# Fitting a helical minibinder against LprG

A phenylalanine projecting from a helix is the landmark of this site on the lipoarabinomannan carrier protein LprG from Dermacoccaceae. Variants of a 73-residue minibinder were compared there, each made from the current lead and judged against it. However plausible they look, all structures and binding effects here were computed rather than measured.

Target sequence: MRRTLTVSSSLAIAAALALTGCSSGSKDAPATGASGGSQGAVTPKAMLAKAKKTLDDTSGVHLKLTSDKIPPKENGLISGEGDGSHAPAFKGKIAVRIPAAGTISVPVVAVGGKVWAKTPLNPKMAEIDPKQFGAPDPAQIFARDGGFSTLLVATKSPKFGDKKRDGKDIVQTVTGTLPGKTIKQTLNFGNANETYDAVYQITDKGELRSAELTGAFYKGSNDTSYTVEFTKYGQKVAVTKP

Starting binder: MTPLERLKAAKERLEEAEAAGSDEAAKLRRDVGYLTNEIQGEMNVGWYLAGAGDSEEEEEEYRELAREVRELL

Predicted starting complex, target first:
């Protein structure tokens, strides 16, 4: 790399200055590869496509879902955390808000088109066929066709934002919008007739680290957000029915 | 009103607005979308937490509602 950079002084910016041909600072063999980097040539759309490929190609990931500004009286998904693979499969926990009971964490296993969930009111994991009852299937987040990674390439008007530090990594922000229809079909959330804002953080290795979706997920509120974080790319994930 | 009756009424209002070329059709499409989500959320909570296997009648009611909602998506 960049190490290099950055739209800042770094390679990308230095290369751009060299290309202007003014009395820029001295550069030795600068044109060869210093900015031949993907950074100077990479578009936001290309970066999102690479992030989709990296997510679709991994053997497994860890997923963490969080939310913000859900209206106080709404039922629904608050958060979730677990491991997934492209089987597709998921194993983890999902937290759901229920007006009469508050927030309840539910262990979930999803594999083979079935979902098993353990609720406080049922001592054993109940098997659910999500298609039969219109229930969500968290494993479908990890499907290569129609899963979460589809949102990356469906993003409209993608633009680069700032670079940020995320632990030991530097991530590139990419922003854009998503049709509500695509979000509804992919995540079973939101309203097909709305448009949502998307903010992605992508590593220099093309790994999607996080995606934040903001908009009118609930009537009367346009600033509710859901954030999905993906980590531990390449981990081995084995999910079997309970 | 049952959840299914509420949804059918909302869809009927939308169909009327669309047939009339009313400029309210866009708002009504969004309203139907939010109502559908609300109903689906209520079914998901009831199914996962109330134990839809308490009786065959309750389970069949949930299956019927889920089918109707799914067909409207």
């Amino acid at each position: 790399m960049r190490r290099t950079l950055t739209v800042s002084s770094s390679l990308a910016i230095a290369a751009a200055l060299a290309l202007t041909g003014c009395s820029s600072g001295s550069k030795d063999a600068p044109a060869t590869g210093a900015s031949g980097g993907s950074q100077g040539a990479v578009t936001p759309k290309a970066m999102l496509a690479k992030a989709k490929k990296t997510l679709d190609d991994t053997s497994g990931v860890h997923l963490k879902l969080t939310s913000d500004k859900i209206p106080p009286k709404e039922n629904g998904l608050i958060s979730g955390e677990g491991d997934g693979s492209h089987a597709p499969a998921f194993k983890g926990k999902i937290a759901v808000r229920i007006p009469a009971a508050g927030t309840i964490s539910v262990p979930v296993v999803a594999v083979g088109g079935k979902v098993w969930a353990k609720t406080p009111l049922n001592p054993k994991m109940a098997e659910i066929d999500p298609k039969q009852f219109g229930a969500p299937d968290p494993a479908q987040i990890f499907a290569r066709d129609g899963g979460f990674s589809t949102l990356l390439v469906a993003t409209k008007s993608p633009k680069f934002g700032d670079k940020k530090r995320d632990g030991k990594d530097i991530v590139q922000t990419v922003t854009g919008t998503l049709p509500g229809k695509t979000i509804k079909q992919t995540l079973n959330f939101g309203n097909a007739n709305e448009t949502y804002d998307a903010v992605y953080q992508i590593t220099d290795k093309g790994e999607l680290r996080s995606a934040e979706l903001t908009g009118a997920f609930y009537k009367g509120s346009n600033d509710t957000s859901y954030t999905v974080e993906f980590t531990k790319y390449g981990q081995k994930v084995a999910v079997t029915k309970p | 009103m049952t959840p299914l009756e509420r949804l059918k009424a909302a869809k009927e209002r939308l169909e009327e607005a669309e047939a009339a070329g009313s400029d309210e059709a866009a708002k009504l499409r969004r309203d139907v979308g939010y109502l559908t989500n609300e109903i689906q959320g209520e079914m998901n909570v009831g199914w996962y937490l109330a134990g839809a296997g308490d009786s065959e009648e309750e389970e069949e009611e949930y299956r019927e509602l889920a089918r109707e909602v799914r067909e409207l998506l």

## Helix 2 and the target's loops

The first design combined E42R and L49F. Binder Glu42 had no consistent partner, while Leu49 rested on target Thr119. Swapped into the current lead, the pair impaired predicted binding. No reliable placement emerged, so neither substitution could be singled out.

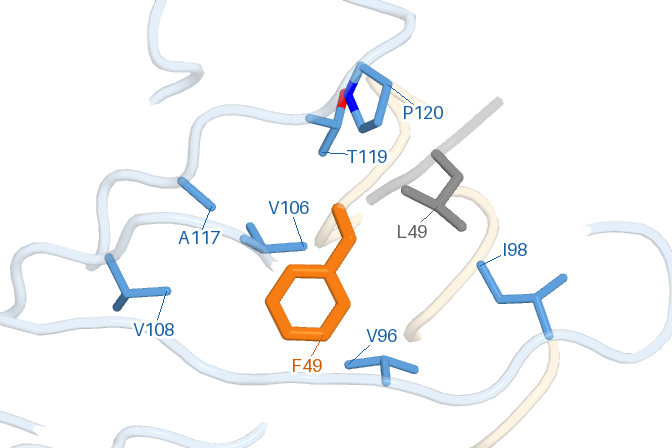
L49F overlaid on the earlier pose near target Ile98 and Thr119, with the old side chain gray, the new one orange and target residues blue. Dashes in these pictures mark polar contacts in a single prediction; the discussion ignores those that don't recur across predictions.

R30M and Y34R altered two binder residues that shared target Glu194. Arg30 formed a salt bridge with it. Tyr34 hydrogen-bonded to it and to the target's Ala216 backbone, while lying against Asn191, Tyr218 and Lys219. Following these substitutions, modelled binding fell sharply, and the complex had no dependable geometry. Losing both polar links to Glu194 may have contributed.

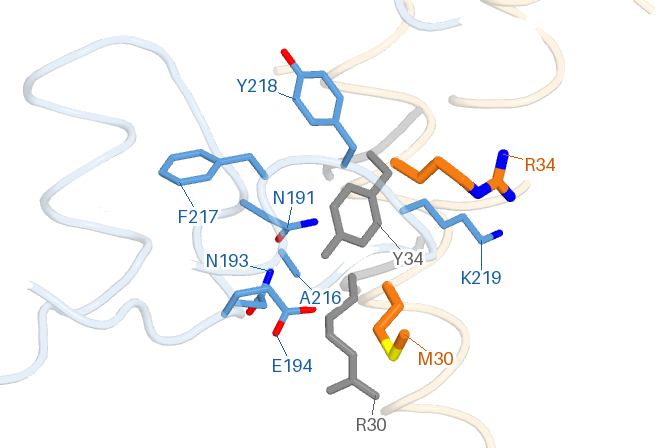
R30M and Y34R on the earlier pose, beside target Glu194 and Tyr218.

Next came R30Q with N37E. Besides Arg30's salt bridge, this involved binder Asn37's hydrogen bonds to target Lys184 and the Gly190 backbone. Predicted affinity declined steeply, with no trustworthy pose. Glutamine lacks arginine's charge, and glutamate cannot donate a hydrogen bond as asparagine does, so either could have mattered.

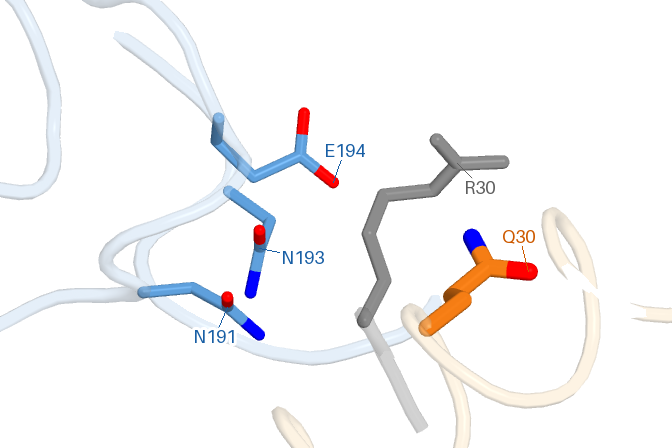
R30Q on the earlier pose, near target Asn191, Asn193 and Glu194.

Y34A and Y48L replaced the binder's loop-facing Tyr34 and its Tyr48, which contacted target Ala117 and Ile128. Bearing both, the binder was predicted to bind far less strongly and could not be placed reliably. Removing two rings probably cost packing at separate points along the helix.

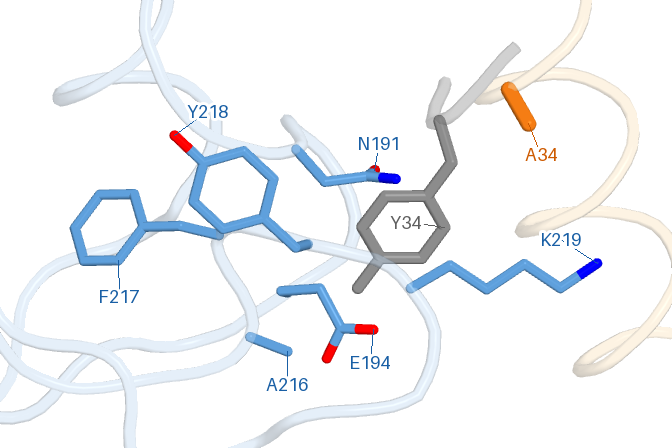
Y34A on the earlier pose, facing target Ala216, Tyr218 and Lys219.

D31L came with E59K. Binder Asp31 formed a salt bridge with target Lys219, whereas Glu59 only grazed the landmark, target Phe133. For predicted binding, the combination was highly detrimental, and the pose was uncertain. The lost charge pair seemed the likelier cause, though this design did not isolate it.

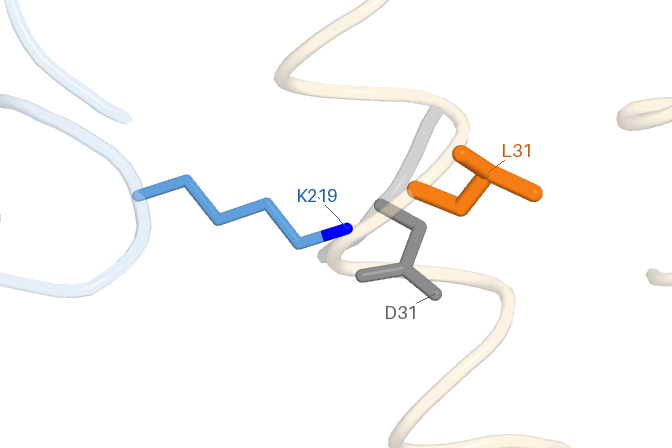
D31L on the earlier pose, opposite target Lys219.

Y34R was then tested alone, replacing the ring that lay among target Asn191, Ala216 and Tyr218. The modelled interaction suffered badly, with no settled pose, even though binder Arg30 remained. Arginine probably could not reproduce the ring's fit, and its charge may have been unwelcome near target Lys219.

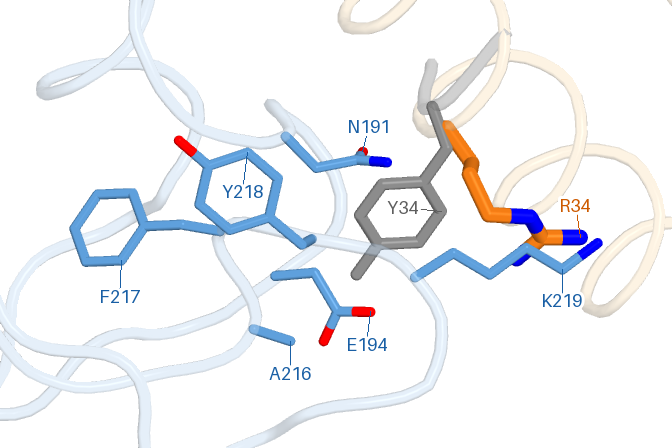
Y34R on the earlier pose, among target Glu194, Tyr218 and Lys219.

G33Y with Y34S moved the tyrosine back one position, to where binder Gly33 had brushed target Asn191. Introduced into the current lead, the pair greatly weakened computed binding and left the placement unclear. Adjacent helix positions point about 100 degrees apart, so the new ring was unlikely to fill the vacated space.

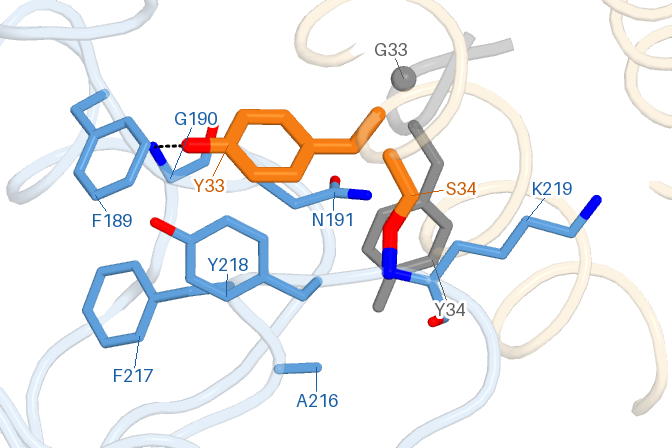
G33Y and Y34S near target Gly190, Asn191 and Tyr218.

## Helix 2 and the surface around target Phe133

Q40A accompanied Y48F. Binder Gln40 lightly touched target Phe133 and Gly134, and Tyr48 lay on target Ala117 and Ile128. After these substitutions, the complex showed poorer predicted binding. Without a credible pose, the contacts offered no explanation.

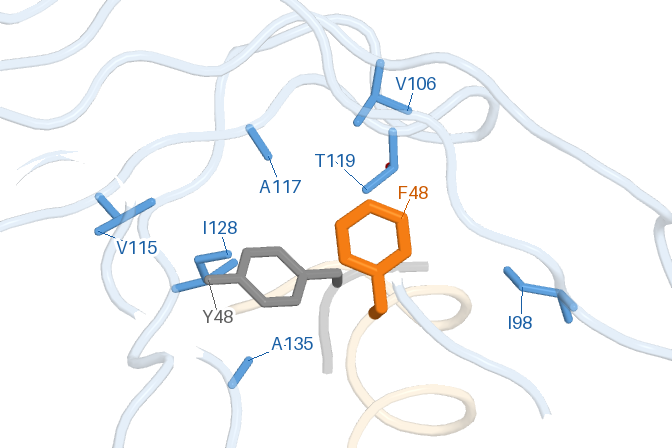
Y48F amid target Val106, Ala117 and Ile128.

Y34F removed the hydroxyl that bonded to target Glu194 and Ala216, while N44I replaced an asparagine that skimmed target Gly134, Ala135 and Pro136. Predicted affinity improved, and this became the current lead.

In the shifted pose, binder Phe34 kept the ring's packing and Ile44 met target Ile98 and Phe133. Binder Gln40 and Met43 also settled against Phe133, although some contacts, including Asp31's salt bridge, were lost. A branched hydrocarbon plausibly suited this nonpolar surface better than an amide.

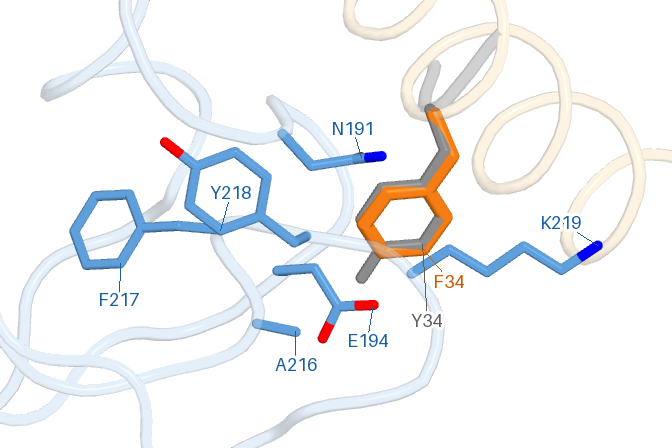
Y34F beside target Glu194, Ala216 and Tyr218.

F34Q and R70Y replaced that packed ring and a helix 3 arginine that now only just reached target Gln132. Carrying both, the binder was expected to bind much less strongly, and no convincing complex formed in the model. This fitted a need for an aromatic residue at binder position 34, though R70Y may have contributed.

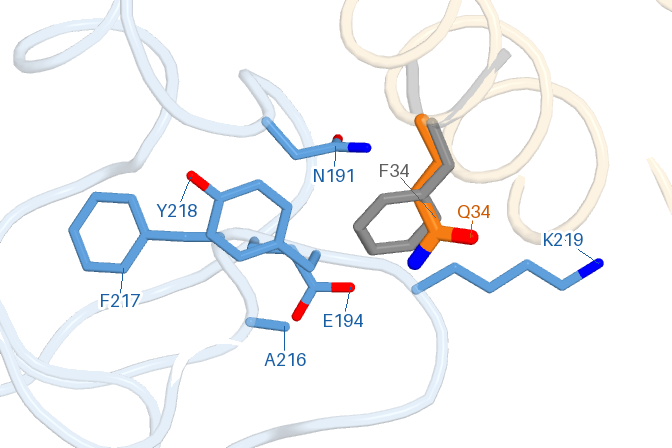
F34Q on the earlier pose, near target Asn191, Ala216 and Tyr218.

I44N put asparagine back where isoleucine touched target Ile98 and Phe133, leaving binder Phe34 in place. For modelled binding, it was severely detrimental, with no reliable pose. This isolated Ile44 as important to the current lead, probably because burying an unpaired amide costs energy, whereas burying isoleucine is favorable.

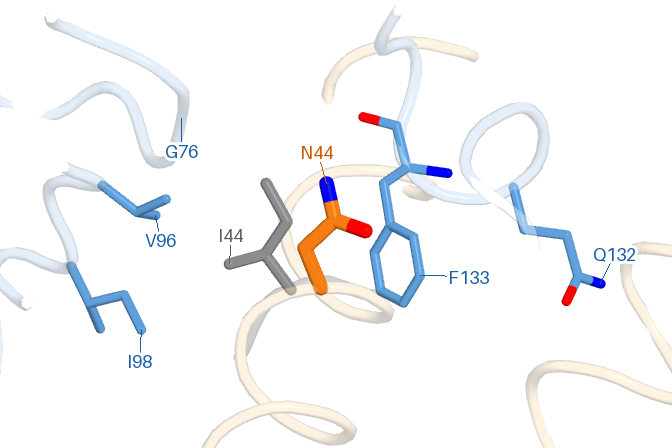
I44N on the earlier pose, near target Ile98 and Phe133.

F34Y restored the hydroxyl on the ring beside target Glu194, and M43L replaced a methionine lying on target Gln132 and Phe133. The predicted interaction benefited, and both substitutions were carried forward.

The pose moved again. Binder Tyr34 regained its hydrogen bonds, Leu43 sat on target Phe133, and Asp31 paired with target Lys219 once more. Binder Val45 and Trp47 picked up target Ile98 and Ala126, respectively, while some other Trp47 and Tyr48 contacts disappeared. The restored polar network, the less flexible leucine, or both could explain the gain.

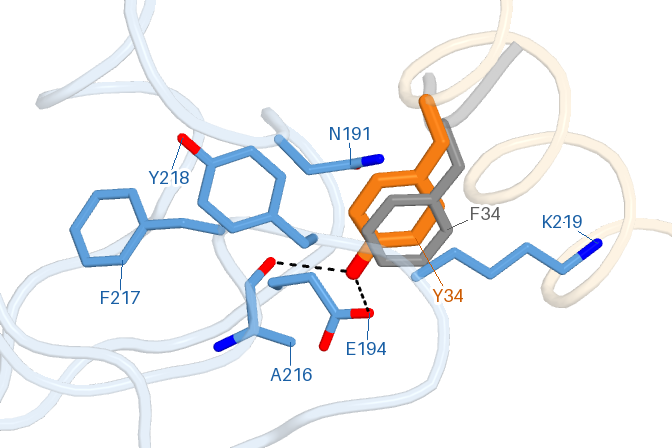
F34Y with target Glu194, Ala216 and Lys219.

Y48F was now tried alone. In this lead, binder Tyr48 contacted target Ile104, Val106, Thr119 and Pro120 and hydrogen-bonded to the Lys118 backbone. Placed in the current lead, it reduced predicted binding. Phe48 lay against target Ile98 and Ile104 instead, and the shifted binder lost contacts through Val45, Trp47 and Arg63. The hydroxyl apparently helped hold this end of the helix in register.

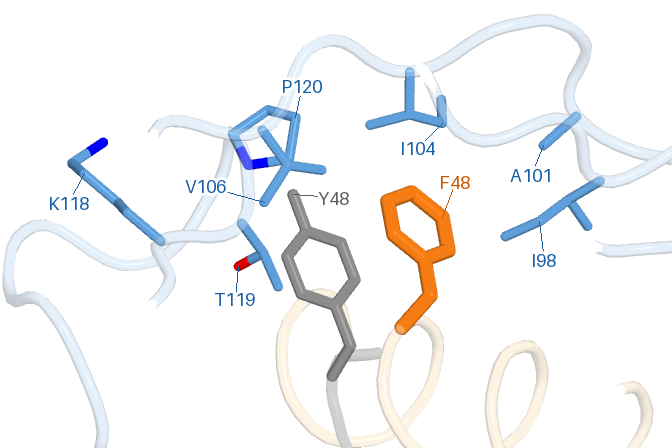
Y48F among target Ile98, Ile104 and Lys118.

Q40L and Y62F changed binder Gln40, which rested on target Gly134, and Tyr62, which made glancing contact with target Phe133. Following the pair, computed binding dropped heavily and the pose became uncertain. The cause was unresolved, but making side chains near Phe133 less polar was evidently no general recipe.

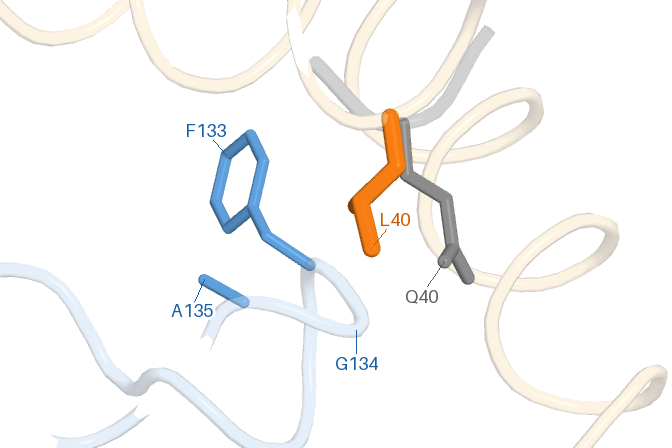
Q40L on the earlier pose, beside target Phe133, Gly134 and Ala135.

## The two ends of the interface

D31Q exchanged the acid paired with target Lys219 for a longer, neutral amide. Predicted affinity fell far below the current lead's, with no dependable placement. Together with the design containing D31L, this suggested that the negative charge mattered, although one earlier lead had managed without a modelled salt bridge there.

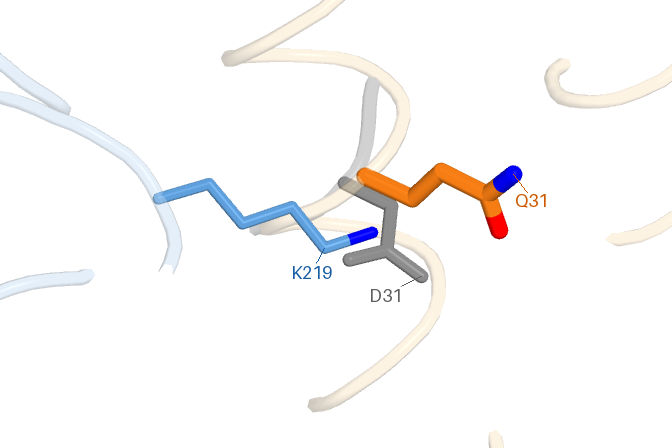
D31Q on the earlier pose, opposite target Lys219.

G51A added a methyl group where binder Gly51 scarcely reached target Thr119 and Leu121. With this substitution, the binder was predicted to bind more strongly and became the current lead. Ala51 itself made only faint contacts, but neighboring Ala52 now rested on target Thr119. Alanine favors helices more than glycine does, so it may have steadied this end of helix 2.

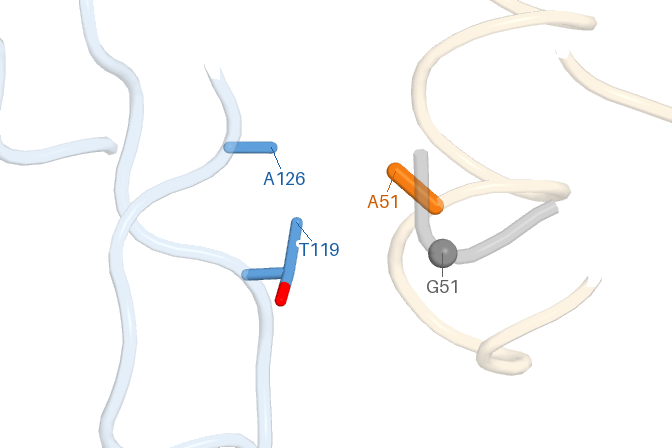
G51A near target Thr119 and Ala126, with the old binder overlaid on the new pose.

Y34R was applied to this lead, where binder Tyr34 still packed against the target's loops and bonded to Glu194 and Ala216. For predicted binding, it was again strongly detrimental, with no credible pose. The gains elsewhere apparently could not compensate for the missing ring.

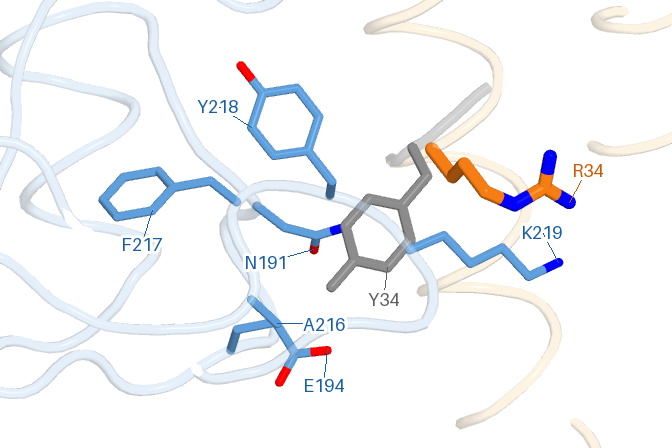
Y34R on the preceding lead's pose, near target Glu194, Ala216 and Tyr218.

E57R reversed the charge of a binder helix 3 residue with no lasting target contact. The modelled interaction was essentially unaffected, and the lead kept Glu57. The pose shifted and binder Trp47 lost contact with target Glu127, but Arg57 found no steady partner either, which probably explains the indifference.

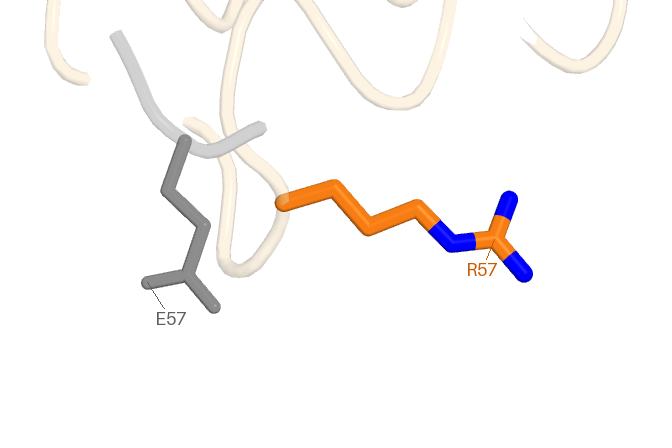
E57R with the old binder overlaid on the new pose and no target residue near enough to draw.

## The interface as a whole

The best design carried M43L, N44I and G51A, with tyrosine back at position 34. Its predicted binding was far better than the starting binder's, and its interface was modelled with confidence.

Final binder: MTPLERLKAAKERLEEAEAAGSDEAAKLRRDVGYLTNEIQGELIVGWYLAAAGDSEEEEEEYRELAREVRELL

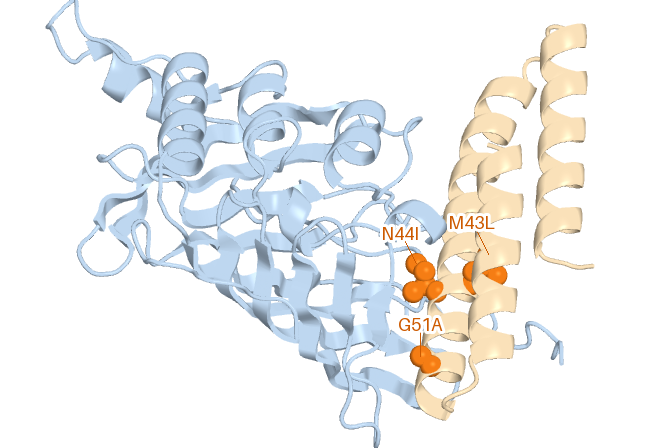
The final complex, with the target pale blue, the binder pale orange and side chains differing from the start as orange spheres.

At the target's loops, the predictions favor an aromatic residue at binder position 34, where tyrosine also supplies hydrogen bonds. They favor Asp31 opposite target Lys219. Binder Arg30 and Asn37, facing target Glu194 and Lys184, also look worth keeping, though neither was changed alone.

Further along, they favor a hydrophobic residue such as Ile44 against target Phe133, which binder Leu43, Trp47 and helix 3 also cover in the final model. Beyond that, they favor Tyr48, whose hydroxyl reaches the target's Lys118 backbone, and alanine over glycine at binder position 51. They argue against removing the ring at 34, neutralizing 31, placing a polar amide at 44 or dropping the hydroxyl at 48.